# Swapping side chains in a minibinder for a CENP-V/GFA domain-containing protein

The target is a CENP-V/GFA domain-containing protein, or possibly one domain of it.

Target sequence: MSDFQTETTPTARKQHKCCECYGVIGPGQKYQLITGSWDGDMDTFKTCIPCVEARTWATAQPEWGGDGEHLYYFGRLDVDLADLAPEIRSQDGRRFHAYRLQALMSRRRNAGRASRAAA

Starting minibinder: NLKERVIELLERMVKRVEEFGRNGVSEDYLEKLKNFLEFAKELLENKEYNEEEIREILEVILEKYQNYYDKIFEEELQ

Co-folded model of the target and the binder:
């Protein structure tokens, strides 16, 4: 368990990589920063706002089987959405929304890959 | 007509996914991809969408299909 953990929403001063979609967090963009100590080791996790919103939406669904955001494993959002979508059997549009969130994550990943390669 | 073309594309994608299954590719990936493609077809068949909405749905279909295909290819390189 973490010894200490903080969460802030800073504005990026330089380019960062989102831990969920691997997309670009560019200068001037807000992002979620979680900094903490786990077993004496300091770690940080930077998440773009669209992925933070996607995680919040996913964990709020009745079909969600995880323990919520504070027990959430960083870096697993795409897998979690892939597991959630088929469990949504209702015809209320939520299943397509989960698939759409994955597609948007993939687009950010591809754009970030291209941007870093050009740098 | 755009709706019908997207449905035809989905039918072709399902057929190709079934061919991958016969060649020993990971069944879990293929099952998830097939379930998505069939869901997308049912979505288009059961609701009326304007052209812009159908294009957004198509973009999701193409992105999901390419992403699963890349994962299948990466696994086969082992």
């Amino acid at each position: 368990m973490s010894d200490f953990q903080t969460e802030t929403t800073p504005t990026a001063r330089k380019q960062h990589k989102c831990c969920e979609c691997y997309g670009v967090i560019g200068p001037g963009q807000k992002y979620q920063l979680i900094t903490g100590s786990w077993d004496g080791d300091m770690d940080t996790f930077k998440t773009c706002i669209p992925c933070v919103e996607a995680r919040t939406w996913a964990t709020a669904q009745p079909e969600w089987g995880g323990d919520g955001e504070h027990l959430y494993y960083f870096g697993r959002l795409d897998v979690d959405l892939a597991d959630l979508a088929p469990e949504i059997r209702s015809q209320d549009g939520r299943r397509f929304h989960a698939y759409r969130l994955q597609a948007l994550m993939s687009r950010r990943r591809n754009a970030g890959r291209a941007s870093r390669a050009a740098a | 007509n755009l709706k019908e073309r997207v449905i035809e594309l989905l039918e072709r994608m399902v057929k190709r996914v079934e061919e991958f299954g016969r060649n020993g590719v990971s069944e879990d990936y293929l099952e998830k991809l097939k379930n998505f493609l069939e869901f997308a077809k049912e979505l288009l068949e059961n609701k009326e969408y304007n052209e812009e909405e159908i294009r957004e749905i198509l973009e999701v279909i193409l992105e999901k299909y390419q992403n699963y295909y890349d994962k299948i290819f990466e696994e086969e390189l082992q």

All structures and effects described here were predicted by computation, and none has been checked by experiment.

## 1. E63T

With E63T, in the binder's third helix, the modelled interaction got stronger. Glu63 had lain against the target's Ala103, Ser106 and Arg107, hydrogen-bonding to Ser106 and Asn110. Thr63 kept the Ala103 contact and hydrogen-bonded to Arg107. A compact side chain may fit more easily beside the target's alanine than a long, charged one. This variant became the parent sequence.

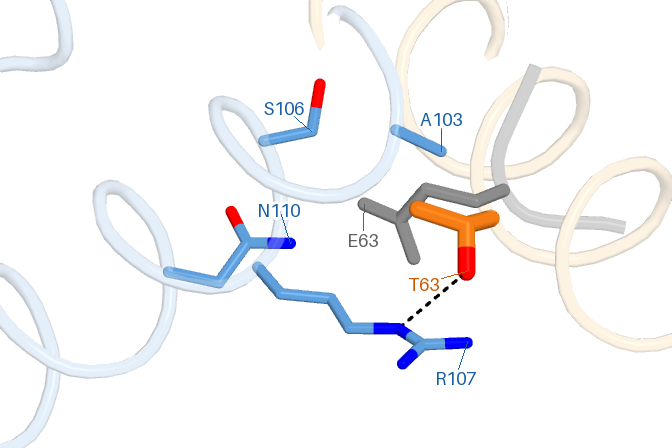
E63T beside Ala103, Ser106, Arg107 and Asn110, with the old side chain gray, the new one orange and target residues blue. Each close-up shows one of several predicted models, with close polar atoms joined by dashes; the text goes by what most predictions agree on, which may be fewer bonds.

## 2. F36L and L43A

Pairing F36L with L43A in the second helix made the modelled interface deteriorate sharply. Binder Phe36 had rested on the target's Tyr99, and Leu43 on its Phe96; the variant could not be placed reliably. Both swaps shrank hydrophobic side chains, probably leaving these rings poorly covered, though their separate effects are unknown. The parent sequence was kept.

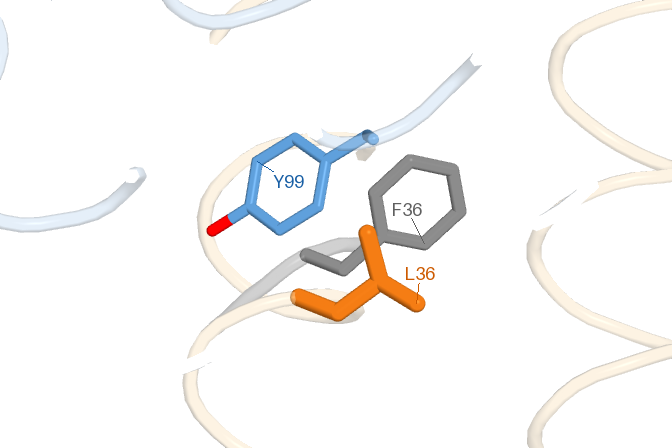
F36L with the target's Tyr99.

## 3. K32M

The modelled interaction became far weaker with K32M, also in the second helix. Lys32 had formed a salt bridge with the target's Asp83, and the variant had no dependable docked position. Methionine is similar in length but uncharged, which suggests that the positive charge mattered. Lysine stayed.

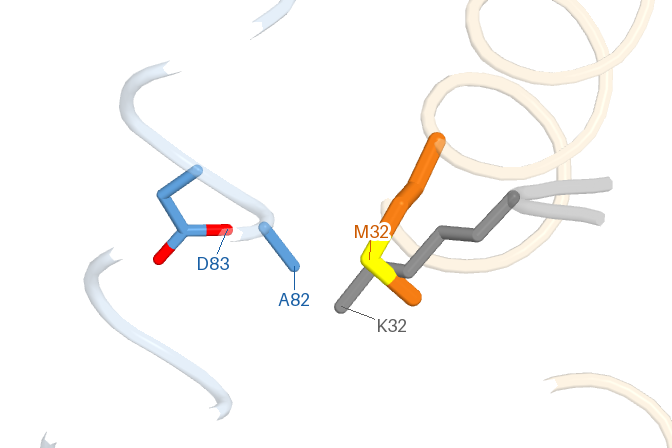
K32M near the target's Ala82 and Asp83.

## 4. E59T and E74P

Two third-helix swaps, E59T and E74P, together weakened the modelled interaction greatly. Glu59 had formed a salt bridge with the target's Arg107, while Glu74 had no lasting target contact. No trustworthy arrangement emerged for the variant. Proline lacks the backbone hydrogen that a helix needs and may have distorted the binder, but the pair did not isolate that effect. Both swaps were dropped.

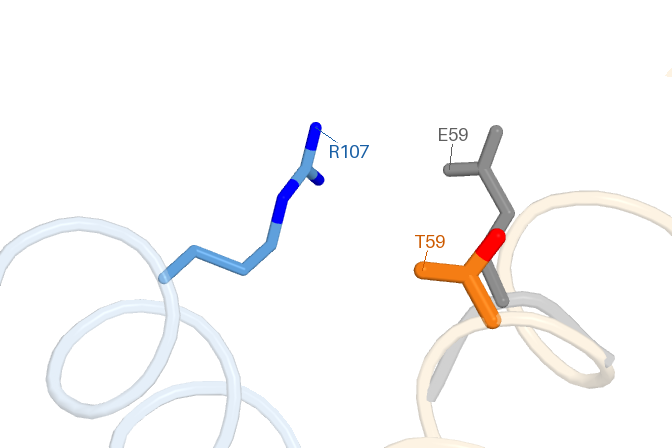
E59T with the target's Arg107.

## 5. I57R

Under I57R, in the third helix, the modelled interface deteriorated severely. Ile57 had packed against the target's Phe96, whereas the variant's placement was uncertain. A long, charged side chain probably suited this hydrophobic spot poorly. Isoleucine was retained.

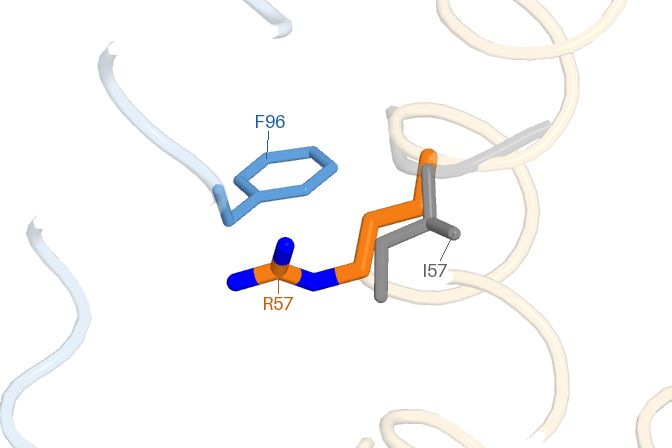
I57R near the target's Phe96, with the variant superimposed on the earlier design's pose.

## 6. N67S

N67S, farther along the third helix, improved the modelled interface. Asn67 had leaned on the target's Ser106, which the smaller Ser67 only grazed. Meanwhile, binder Lys64 gained packing against the target's Gln102. The helix may have settled differently, but the contacts offer no clear explanation. The swap joined the parent sequence.

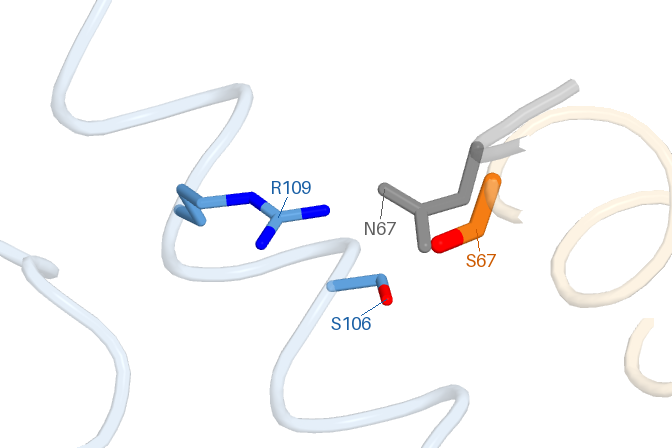
N67S near the target's Ser106 and Arg109.

## 7. K32R and K64L

The modelled interaction grew stronger when K32R and K64L were combined. Arg32 preserved the salt bridge to the target's Asp83 and added packing on Ala82. In the third helix, Leu64 gave up lysine's hydrogen bond to the target's Gln102, but still packed on Tyr99 and Gln102 and also reached Ala103. Elsewhere, binder Val60 gained contact with Tyr99, and binder Tyr68 both packed against and hydrogen-bonded to Gln102.

Leucine plausibly extended the hydrophobic patch while tyrosine took over the polar role. Neither swap was tried alone, so the credit belongs to the pair, and both were carried forward.

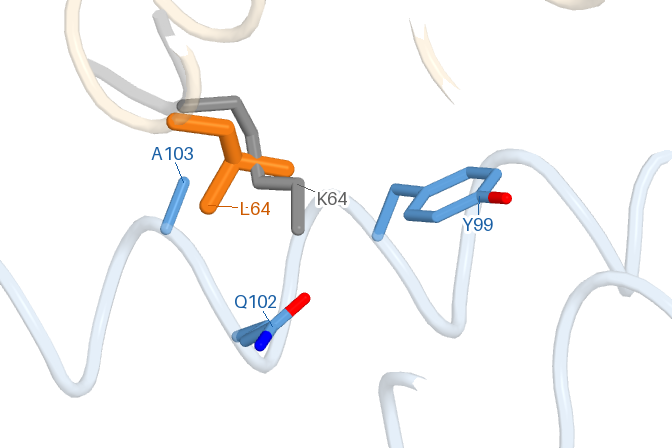
K64L among the target's Tyr99, Gln102 and Ala103.

## 8. E59D

E59D left the modelled interaction essentially unchanged. Aspartate is shorter than glutamate, yet it still formed the salt bridge with the target's Arg107, whose flexible side chain could presumably accommodate either. The parent sequence kept Glu59.

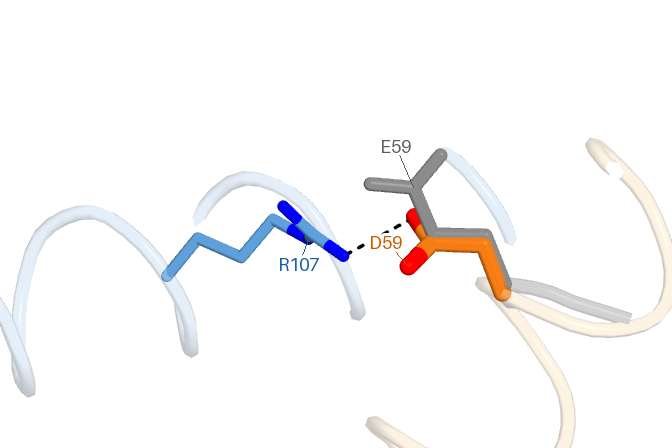
E59D with the target's Arg107.

## 9. I57T and V60I

With I57T and V60I, both in the third helix, the modelled interface deteriorated. Thr57 scarcely reached the target's Phe96, on which isoleucine had packed. Ile60 retained valine's contacts with the target's Phe96, Arg100 and Ala103 but lost Tyr99.

New packing of binder Asn35 on target Pro86, and of binder Phe39 on target Ser90, did not make up the difference. Poorer coverage of the aromatic rings is a likely cause, although either swap could be responsible. Neither was kept.

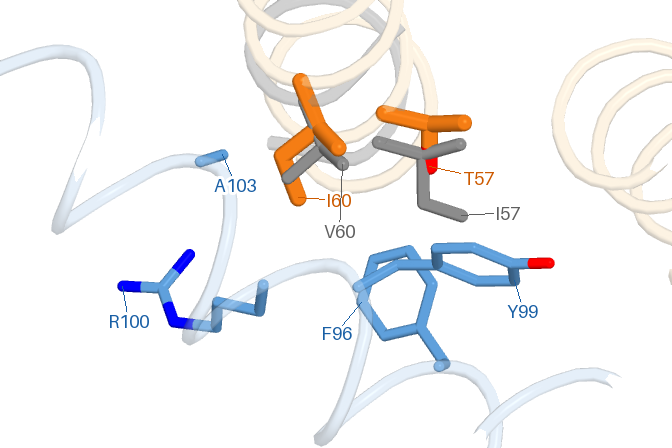
V60I and I57T with the target's Phe96, Tyr99, Arg100 and Ala103.

## 10. D70E

The modelled interface held steady after D70E, late in the third helix. Asp70 had no persistent partner, while the longer Glu70 formed a salt bridge with the target's Arg113. Charge pairs at an interface's edge compete with water, which may explain the lack of benefit. Asp70 remained.

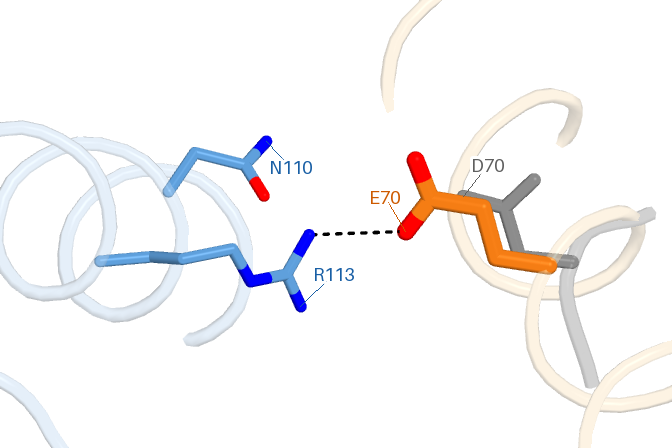
D70E near the target's Asn110 and Arg113.

## 11. E8S

In the first helix, E8S made no real difference to the modelled interaction. Neither glutamate nor serine kept contact with the target, consistent with a position outside the interface. The swap was not adopted.

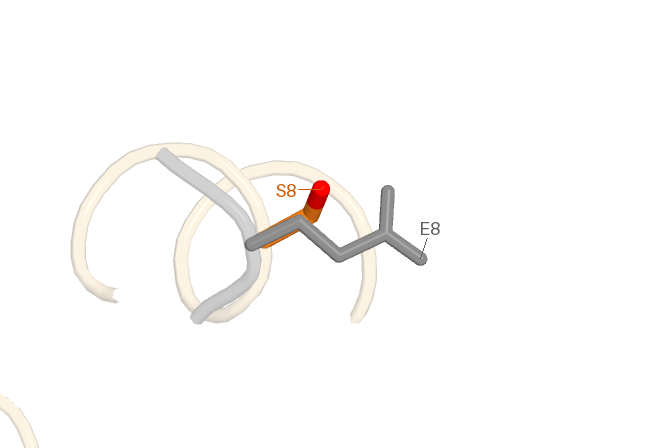
E8S, with no target residue close enough to draw.

## 12. E75A

E75A, near the end of the third helix, left the modelled interface much as it was. Alanine generally favors helices, but neither it nor the original glutamate engaged the target steadily. The parent sequence was unchanged.

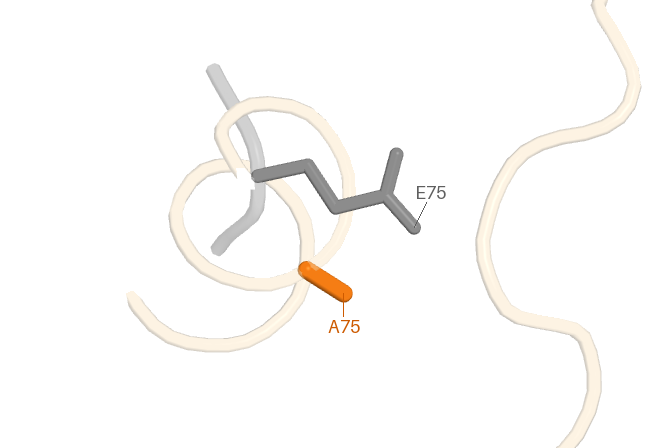
E75A, with no target residue near enough to show.

## 13. S67N

Restoring the original residue with S67N had little effect on the modelled interaction. Where serine had only brushed the target's Ser106, asparagine packed against it and formed a hydrogen bond. Serine's earlier advantage therefore did not reappear, perhaps because the parent sequence now carried Arg32 and Leu64. Ser67 was retained.

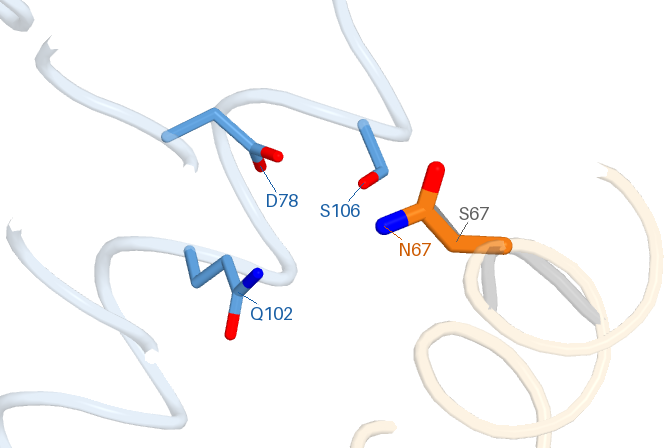
S67N near the target's Asp78, Gln102 and Ser106.

## 14. K71R

With K71R, late in the third helix, the modelled interaction stayed about level. Lys71 had formed a salt bridge with the target's Asp78; Arg71 instead lay near the target's similarly charged Arg109. That exchange looks unfavorable, so this position probably contributed little. Lysine stayed.

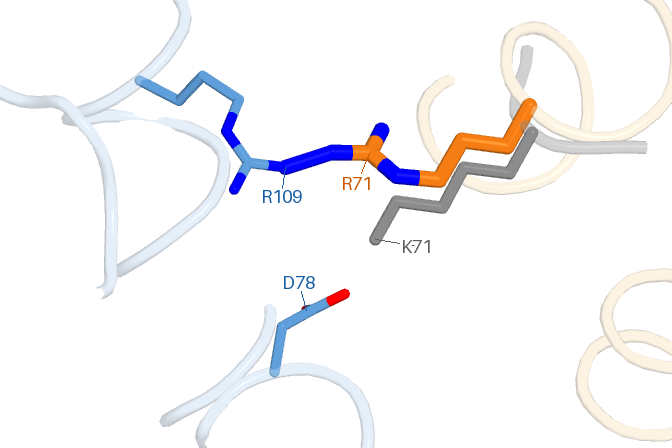
K71R with the target's Asp78 and Arg109.

## 15. E59S

E59S neither improved nor degraded the modelled interface appreciably. The salt bridge to the target's Arg107 gave way to a hydrogen bond from Ser59, and binder Thr63 also hydrogen-bonded to that arginine. Neutral polar groups apparently served as well as a charge here. The swap was set aside.

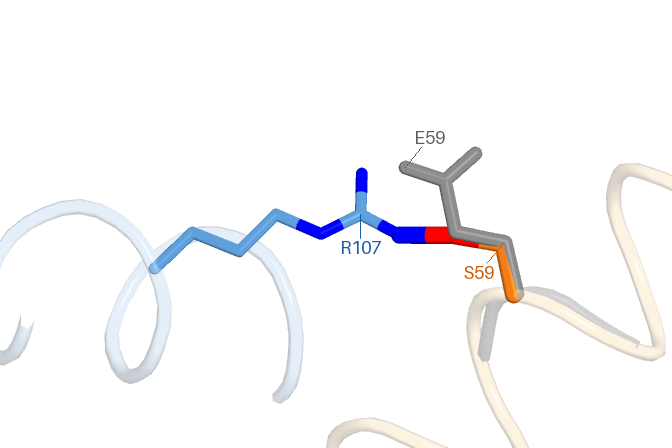
E59S with the target's Arg107.

## 16. E59K

Reversing the charge with E59K also left the modelled interaction about the same. Lys59 lost the salt bridge and made only glancing contact with the target's Arg107. The bridge thus seemed dispensable, making proline the likelier cause of the large loss in variant 4, though that variant had an earlier parent sequence. Glu59 was kept.

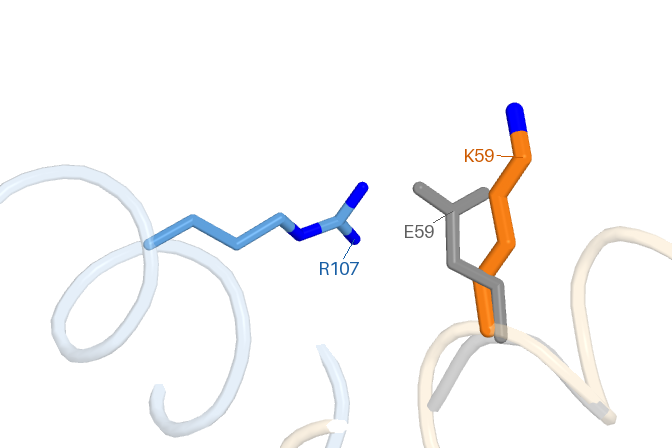
E59K with the target's Arg107.

## 17. K71A

The modelled interface was largely unaffected by K71A. Alanine removed the salt bridge to the target's Asp78 and made no lasting contact of its own. As with arginine, the result suggested that this charge pair was optional. The parent sequence stood.

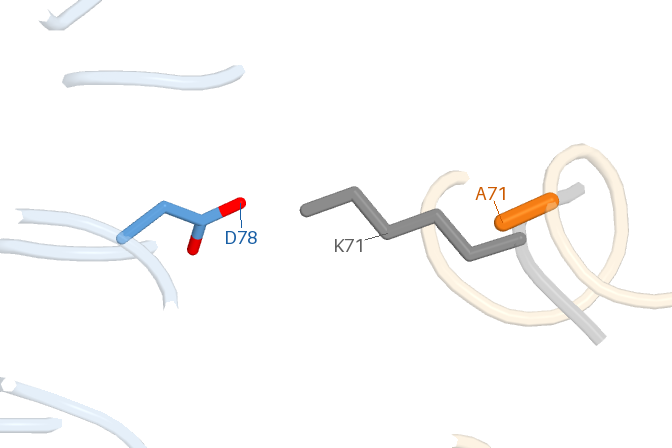
K71A with the target's Asp78.

## The final design and what the target favors

The best design was variant 7, carrying K32R, E63T, K64L and N67S. Its interface was confidently predicted, and its modelled interaction was far stronger than that of the starting minibinder.

Final sequence: NLKERVIELLERMVKRVEEFGRNGVSEDYLERLKNFLEFAKELLENKEYNEEEIREILEVILTLYQSYYDKIFEEELQ

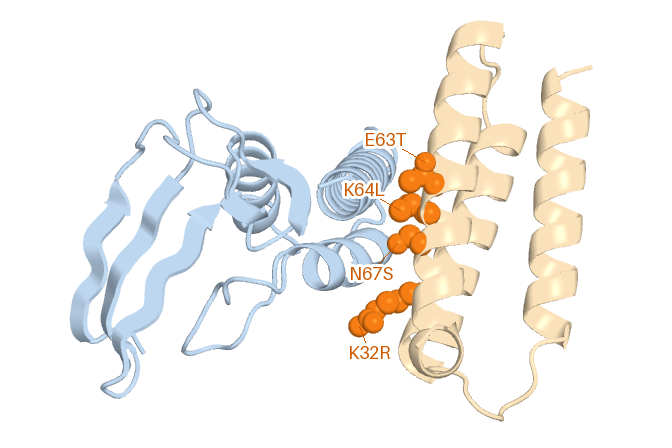
The final complex, with the target pale blue, the binder pale orange and side chains that differ from the start as orange spheres.

The predictions favor a hydrophobic face covering the target's Phe96, Tyr99 and Ala103. The binder supplied it through aromatic Phe36 and Phe39 and aliphatic Leu43, Ile57, Val60 and Leu64, although Phe39 was never varied. Beside this patch, they favor a compact threonine at binder position 63 and a positive side chain at 32, facing the target's Asp83. Arg32 and Leu64 were favored as a pair, with binder Tyr68 providing a hydrogen bond to the target's Gln102.

Binder positions 8, 59, 70, 71 and 75 tolerated the single swaps tried, and serine's advantage at 67 depended on context. Salt bridges to the target's Asp78, Arg107 and Arg113 mattered little in the models. The predictions argue against removing the charge at 32 or placing arginine at 57. With less certainty, because the swaps came in pairs, they also discourage shrinking the hydrophobic side chains and putting proline in the third helix.